Scientist: The target is a fibronectin type-III domain-containing protein from Nematostella vectensis: MPTASPREPVSLLPPPKPNASIAVVQNGIVLSWNMNLDSVHEQIDNYELFACQDGTEASTPSIMWKKIGVVKALPLPMACTLTQFSSGSCYKFAVRAVDTRAREGPFSDPCVITLKK

The starting binder is a nanobody, numbered sequentially: QVQLVESGGGLAKPGGSLRLSCVATGTIFGIYTMGWYRQAPGKDRELVAEIGFLGKTNYADSVKGRFTISRDDAKNAVYLQMSDLKSEDTAVYYCNIRTTVASGGRIRDYDYWGQGTRVTVSS

The two are predicted to dock like this:
């Protein structure tokens, strides 16, 4: 049974939650993400990436988190290489999608990485 | 199209100060590193300073303690405060923004350079 009124156009769904992961590479960190997109979702316009550094107590993205970039939507899976981190620091990252109707999806589960010296 | 516009160069005396500014026009997608490079006559371009997305800085040894890099993401700008200038600092200074994105297994590199601003330090 459709959940919308039969006389109205069916709106496409806002973005789903991304699955994000993080790995150490030769000169930095690679933040990767994917999503389960199908024909019921509006097209994705971009992804917003957030990060915080060791000493932040938030368990979810908050005002203590910094938006570190906006990545234009390209075919998934996507990844960014991140450099210029302090050795011995702990970083957390999260990703959300924004569709072409400017609707923001939920954040991914935070990825945590600690850079050893 | 992304364009980087540097300003603030000029003539300074030894011991003096200058502040370089670089403003990006257009849309920059990705998580990017901003930096300053310089090229003296007859020499290779060298890194002066760079600043990452969380504010982590890296300086050439020759400028540590004298130069300070900063960024203002709301303005898409990067700055270089130069103090205690020396004749060795004479060069053309270039603004740089770079990032790397992977999509569908393909690597995409974005590397943007300004046209440069001249700094001359003369006694």
């Amino acid at each position: 049974m459709p959940t919308a009124s039969p006389r109205e156009p069916v709106s496409l769904l806002p973005p789903p939650k991304p699955n994000a992961s993080i790995a150490v590479v030769q000169n930095g960190i690679v933040l990767s993400w994917n999503m389960n997109l199908d024909s019921v979702h509006e097209q994705i316009d971009n992804y917003e990436l957030f990060a915080c550094q060791d000493g932040t107590e938030a368990s979810t993205p908050s005002i203590m988190w910094k938006k570190i970039g906006v990545v234009k939507a390209l075919p998934l899976p996507m990844a960014c290489t991140l450099t210029q981190f302090s050795s011995g620091s702990c970083y957390k990252f999260a990703v959300r999608a924004v569709d072409t109707r400017a609707r923001e999806g939920p954040f991914s589960d935070p990825c945590v990485i600690t850079l050893k010296k | 199209q992304v364009q980087l516009v540097e300003s603030g160069g000029g003539l300074a005396k030894p011991g003096g100060s200058l502040r370089l500014s670089c403003v990006a026009t257009g849309t920059i997608f990705g998580i990017y590193t901003m930096g300053w490079y310089r090229q003296a006559p007859g020499k290779d371009r060298e890194l002066v300073a760079e600043i990452g997305f969380l504010g982590k800085t890296n300086y050439a040894d020759s400028v540590k303690g004298r130069f300070t890099i900063s960024r203002d993401d709301a303005k898409n700008a990067v700055y270089l405060q130069m103090s205690d200038l020396k004749s060795e600092d004479t060069a053309v200074y270039y603004c740089n923004i770079r990032t790397t994105v992977a999509s569908g297994g393909r690597i995409r590199d974005y590397d943007y350079w300004g046209q440069g601003t001249r700094v001359t330090v003369s006694s």

How does it sit?

Colleague: Its CDR1 lies against target strand residues including Ile68 and Val70 to Lys72. In CDR2, Phe53 packs against the target's Ile68, Leu82, Phe85 and Phe93. CDR3 forms backbone hydrogen bonds with the target's Pro75, Pro77, Ala79 and Thr81. All structures and effects here come from comparing computed models, not from measurement.

Scientist: Are the binder replacements p.Phe29Trp and p.Glu50Asn together expected to enhance or reduce affinity?

Colleague: Expected to enhance it, making this the current lead. In CDR1, the broader Trp29 adds target Val70 to phenylalanine's contacts with Val71 and Lys72. In CDR2, Asn50 keeps the hydrogen bond to target Gln84 but loses the packing. This variant cannot apportion the credit.

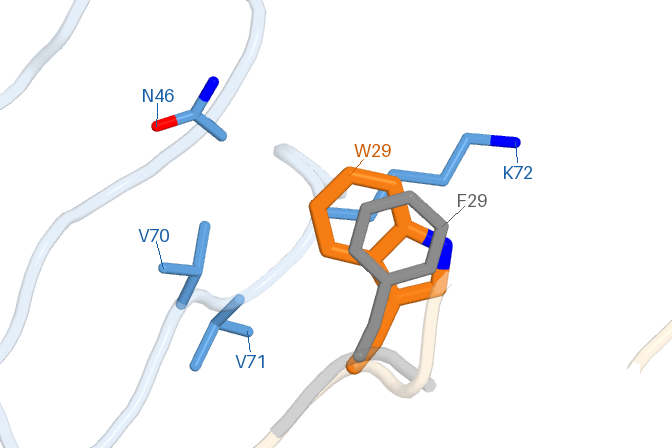
The p.Phe29Trp site, old side chain gray and new orange, with target Asn46, Val70, Val71 and Lys72 in blue. Dashes in these pictures mark polar contacts in a single prediction; the text follows the consensus of the predictions, so the two can differ.

Scientist: How would you classify the predicted effect of p.Ile31Phe on binding?

Colleague: Greatly decreased. This CDR1 isoleucine packs against the target's Leu49, Ile68 and Leu82. Phenylalanine also reaches the target's Leu31 and Cys80, but binder Phe53 loses a backbone hydrogen bond to target Lys66. The ring is probably too bulky, whatever contacts it adds.

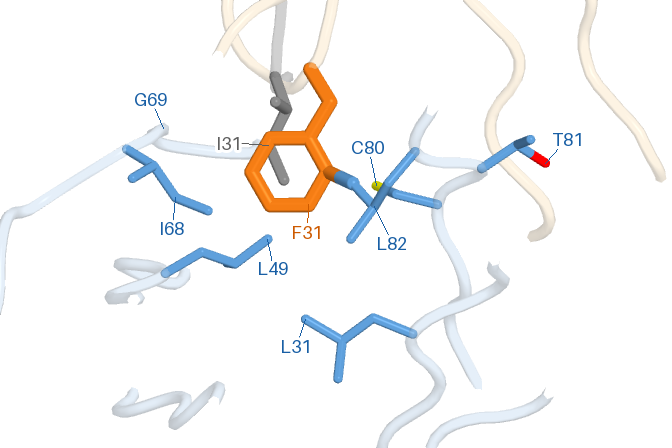
The p.Ile31Phe site with target Leu31, Leu49, Ile68, Cys80 and Leu82.

Scientist: Is modelled binding lower or higher after p.Leu54Arg?

Colleague: Much lower. Leu54 in CDR2 rests on target Ile68 and Tyr91. With arginine, no reliable placement of the binder emerges, so I can only infer that a long, charged side chain suits this hydrophobic patch poorly.

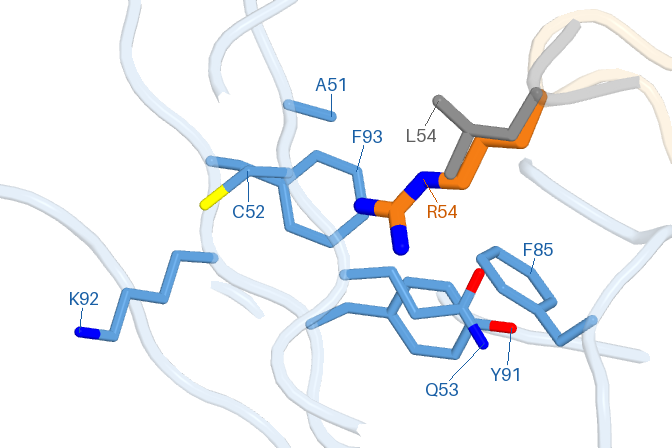
The p.Leu54Arg variant laid onto the earlier pose, with target Phe85, Tyr91 and Phe93.

Scientist: Would ordering p.Thr100Pro give me a better binder?

Colleague: No, a worse one is predicted. Thr100 in CDR3 grazes target Cys80 and Thr81, and proline grazes only Thr81. Binder Gly104 also loses its backbone hydrogen bond to target Pro75, suggesting that proline's rigidity distorts the loop.

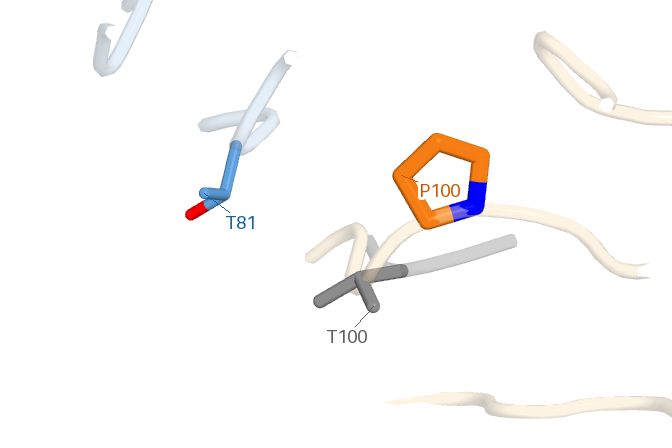
The p.Thr100Pro site with target Thr81.

Scientist: Should we expect p.Trp29Tyr to enhance or reduce affinity?

Colleague: To reduce it. Tyrosine keeps target Val70 and Lys72 but loses Val71, so it may cover this strand less well.

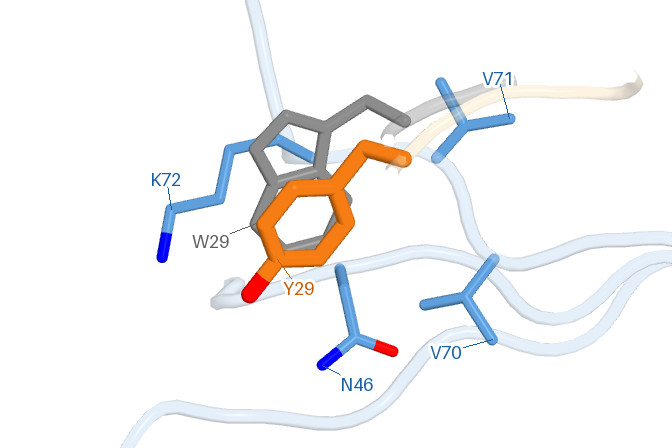
The p.Trp29Tyr site with target Val70, Val71 and Lys72.

Scientist: And p.Trp29Leu: increased, decreased or unchanged?

Colleague: Predicted binding is about unchanged, so Trp29 stays. Leucine retains only target Lys72, and backbone hydrogen bonds from binder Gly30 to target Val70 and binder Phe53 to target Lys66 disappear. Binder Ile31 gains target Gly69, but the contacts don't really explain the tie.

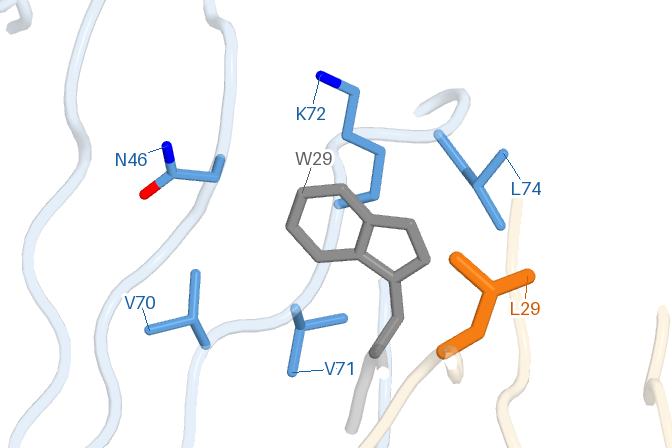
The p.Trp29Leu site with target Val70, Val71, Lys72 and Leu74.

Scientist: Is computed binding lower or higher with p.Val101Leu?

Colleague: Higher, and this becomes the current lead. Val101 in CDR3 only brushes target Val71 and Met78 to Cys80. The longer leucine settles against Val71 and Cys80, apparently filling hydrophobic space that valine leaves open.

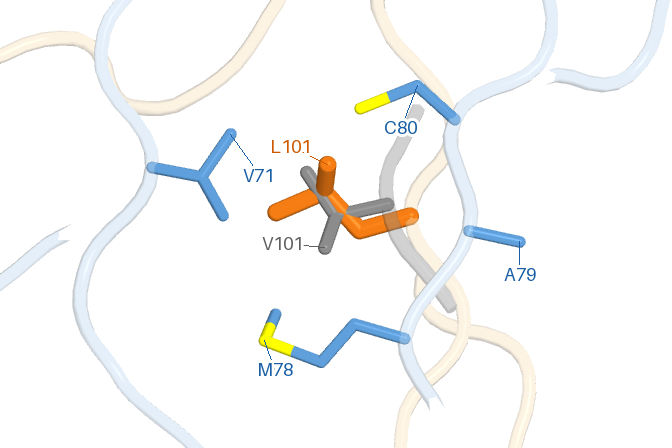
The p.Val101Leu site with target Val71, Met78, Ala79 and Cys80.

Scientist: Would p.Gly30Glu get me a better binder?

Colleague: No, the prediction is a worse one. This CDR1 position keeps its backbone hydrogen bond to target Val70, but binder Thr100 and Ser103 stop packing against target Thr81 and Met78, respectively. Adding a side chain may shift how the binder sits.

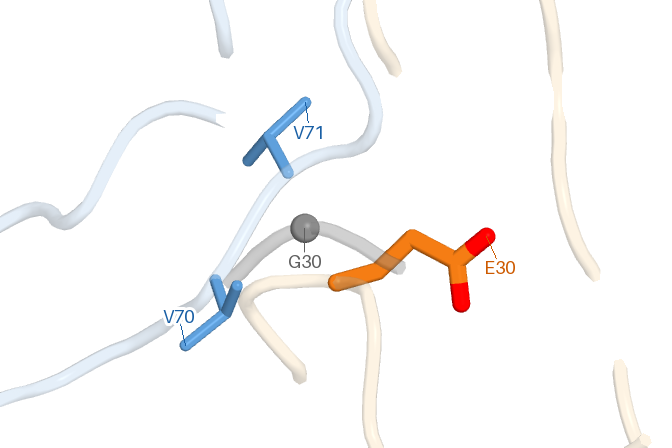
The p.Gly30Glu site with target Val70 and Val71.

Scientist: Is p.Gly52Arg expected to be affinity-enhancing or affinity-reducing?

Colleague: Expected to be strongly reducing. Gly52 in CDR2 hardly meets target Gln84. Arginine packs against it and hydrogen-bonds to its backbone, while binder Asn50 loses its own bond to Gln84. The newcomer seems to crowd out a better arrangement.

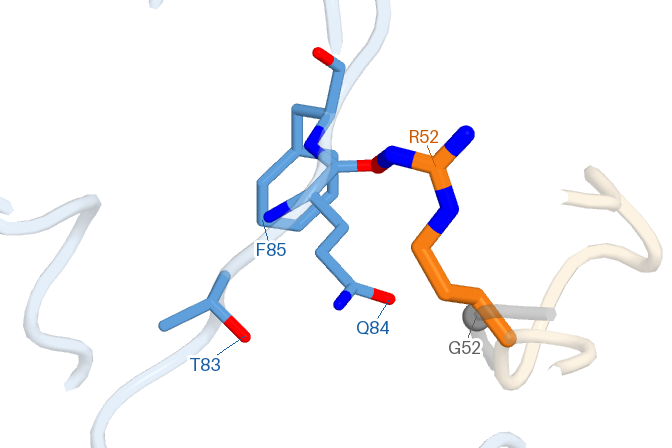
The p.Gly52Arg site with target Thr83, Gln84 and Phe85.

Scientist: How do you classify p.Ser103Ile?

Colleague: As decreased predicted binding. Ser103 in CDR3 touches target Leu74 and Met78 and hydrogen-bonds to the Pro75 backbone. Isoleucine, lacking a hydroxyl, keeps only Leu74. Binder Thr100 also loses its packing and backbone bond with target Thr81, and binder Phe53 leaves target Phe93. The serine may help anchor the loop.

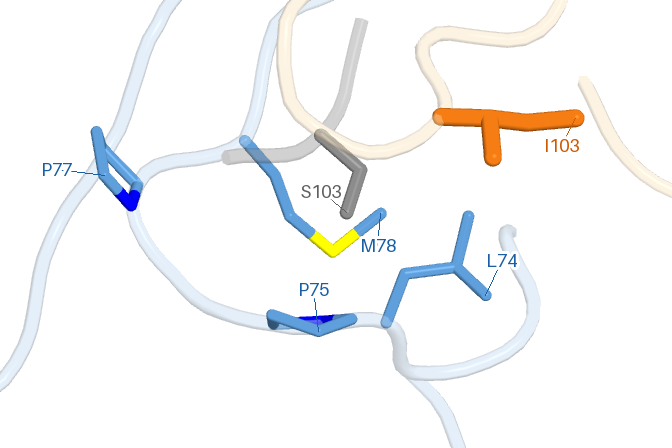
The p.Ser103Ile site with target Leu74, Pro75, Pro77 and Met78.

Scientist: Is modelled binding lower or higher after p.Trp29Phe?

Colleague: Lower. Phenylalanine holds only target Lys72, giving up both valines, and CDR3 loses packing against target Thr81 and Met78. Since Asn50 remains, this supports a contribution from tryptophan itself, though the tie with leucine shows that size isn't the whole story.

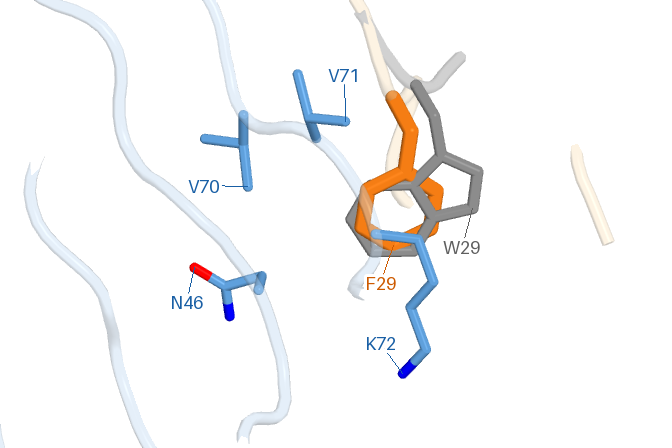
The p.Trp29Phe site with target Val70, Val71 and Lys72.

Scientist: Would ordering p.Leu101Ala improve on what I have?

Colleague: No, it is predicted to bind worse. Alanine gives up target Val71 and Cys80 and finds no lasting partner. Binder Trp29 gains target Asn46, but contacts with target Met78 and Phe93 and the backbone bond to Thr81 are lost. Again, reach seems to matter here.

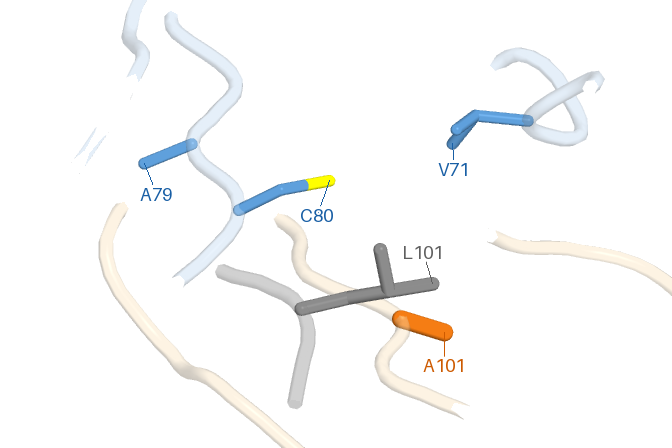
The p.Leu101Ala site with target Val71, Ala79 and Cys80.

Scientist: Is p.Ile31Val expected to enhance or reduce affinity?

Colleague: Expected to enhance it, so it joins the current lead. Valine keeps target Ile68 and Leu82 and trades Leu49 for Cys80. Taken with the phenylalanine result, this suggests a tight site where a compact hydrophobic residue fits best.

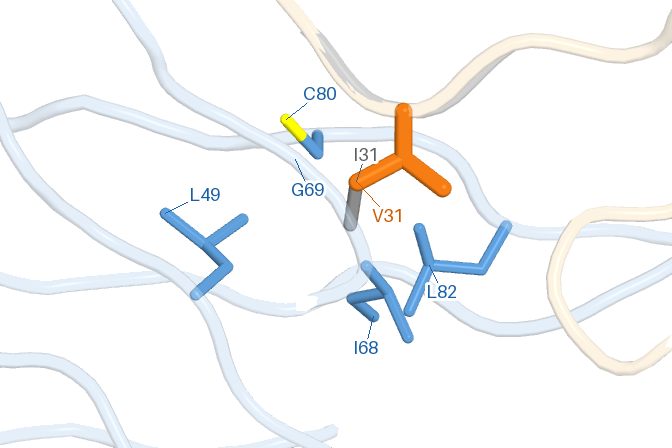
The p.Ile31Val site with target Leu49, Ile68, Cys80 and Leu82.

Scientist: Classify the predicted effect of p.Gly30Leu on binding.

Colleague: Sharply decreased. The backbone bond to target Val70 survives and binder Val31 gains target Leu49, but CDR3 loses packing against target Thr81 and Met78, as with glutamate. Charged and hydrophobic replacements both fare badly, so glycine's smallness or flexibility probably matters.

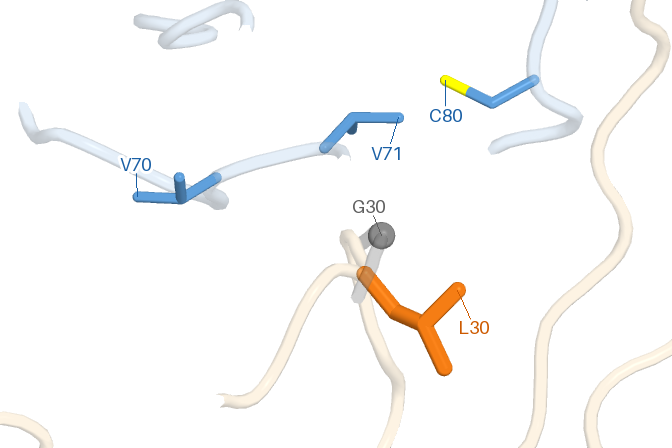
The p.Gly30Leu site with target Val70, Val71 and Cys80.

Scientist: Is computed binding lower or higher with p.Tyr32Ala plus p.Ser103Asn?

Colleague: Neither; essentially the same, and neither is kept. Position 32 in CDR1 has no stable target contact either way. Asn103 preserves serine's packing and its bond to the target's Pro75 backbone. Binder Gly104 loses its Pro75 bond, while binder Leu54 gains target Lys66. A polar substitute looks tolerable at 103, although the two effects could cancel.

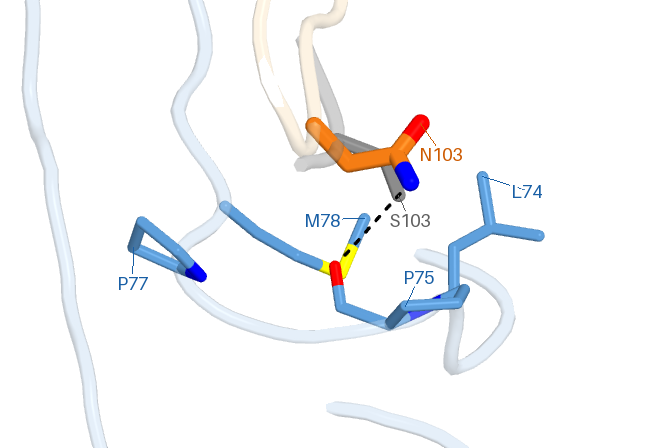
The p.Ser103Asn site with target Leu74, Pro75, Pro77 and Met78.

Scientist: Would p.Thr100Leu give me a better binder?

Colleague: No, an equivalent one is predicted, so threonine stays. Both residues pack against target Thr81 and pair with its backbone, and binder Val31 picks up target Leu49. Considering proline too, the backbone appears to matter more than the side chain.

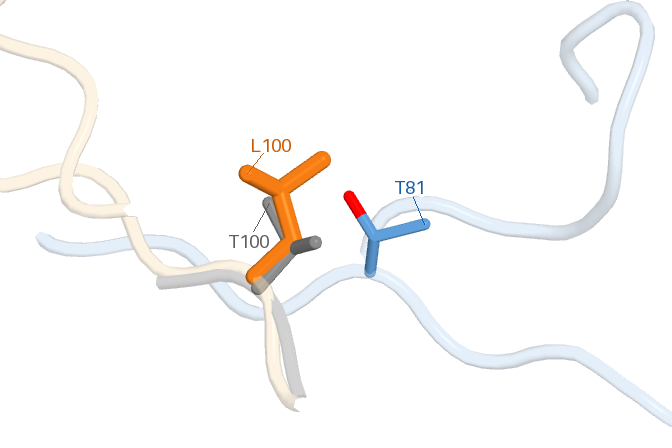
The p.Thr100Leu site with target Thr81.

Scientist: Do you expect p.Leu54Gln to enhance or reduce affinity?

Colleague: To reduce it. Glutamine touches target Phe85 instead of Tyr91, and neighboring binder Phe53 loses target Leu82, Phe93 and its bond with Lys66. As with arginine, polarity seems to unsettle this hydrophobic cluster.

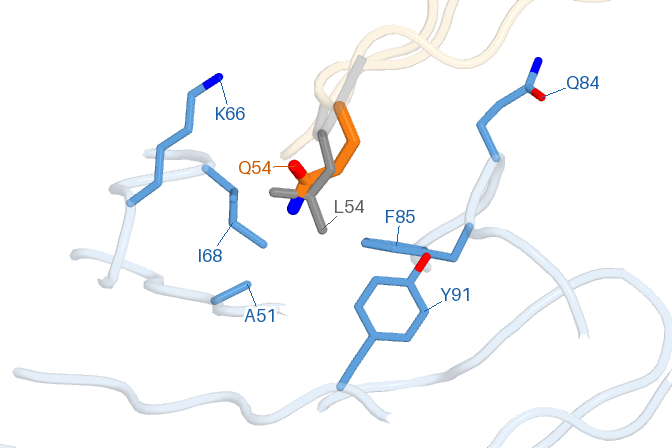
The p.Leu54Gln site with target Lys66, Ile68, Phe85 and Tyr91.

Scientist: Is predicted binding increased, decreased or unchanged by p.Ser103Val?

Colleague: Decreased. Like isoleucine, valine keeps target Leu74 but loses Met78 and the hydrogen bond to Pro75. Backbone bonds from binder Thr100 to target Thr81 and binder Gly104 to target Pro75 also go. Branched, nonpolar side chains apparently disturb this loop.

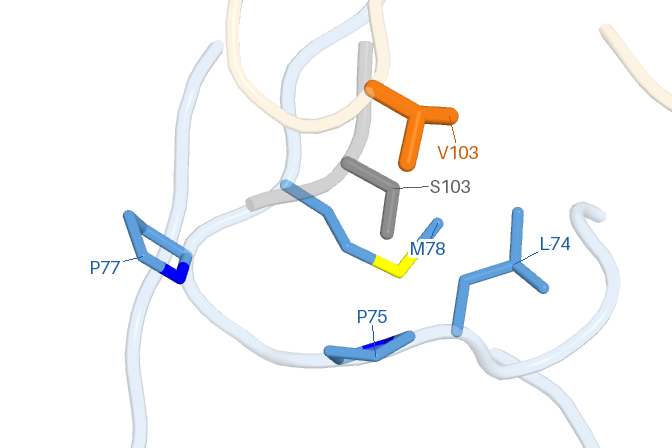
The p.Ser103Val site with target Leu74, Pro75, Pro77 and Met78.

Scientist: Which design comes out best overall?

Colleague: The one carrying p.Phe29Trp, p.Ile31Val, p.Glu50Asn and p.Val101Leu: QVQLVESGGGLAKPGGSLRLSCVATGTIWGVYTMGWYRQAPGKDRELVANIGFLGKTNYADSVKGRFTISRDDAKNAVYLQMSDLKSEDTAVYYCNIRTTLASGGRIRDYDYWGQGTRVTVSS

It is predicted to bind far better than the start, with a confidently modelled interface.

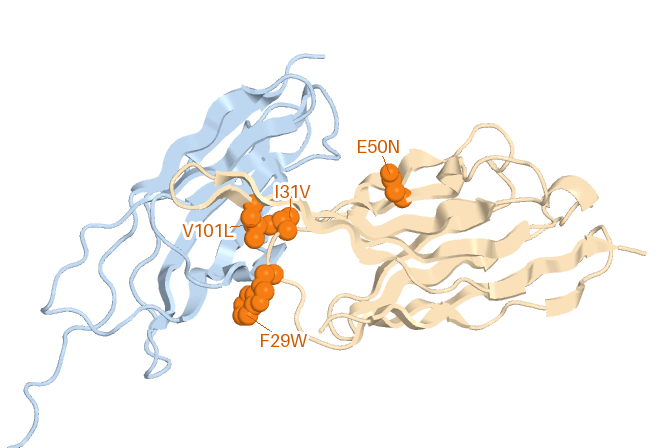
The final complex, target pale blue and binder pale orange, with side chains that differ from the start as orange spheres.

Scientist: So what does this target want from a binder?

Colleague: The predictions favor hydrophobic side chains sized to their sites: Trp29 across target Val70 to Lys72, a compact Val31 against Ile68, Cys80 and Leu82, and Leu101 reaching Val71 and Cys80. Binder Phe53 and Leu54 cover the target's aromatic patch of Phe85, Tyr91 and Phe93.

They also favor preserving the backbone bonds at binder positions 30, 100, 102 and 104, with glycine at 30 and a small hydrogen-bonding residue at 103. Binder Asn50 and Asn58 bond to target Gln84, and framework Asp73 forms a salt bridge with target Lys66, though their individual worth is untested.

In the binder, the models argue against an aromatic ring at 31, arginine at 52, polar residues at 54, proline at 100, alanine at 101, and valine or isoleucine at 103. Extra contacts are no guarantee of better predicted binding, especially when neighboring ones are lost.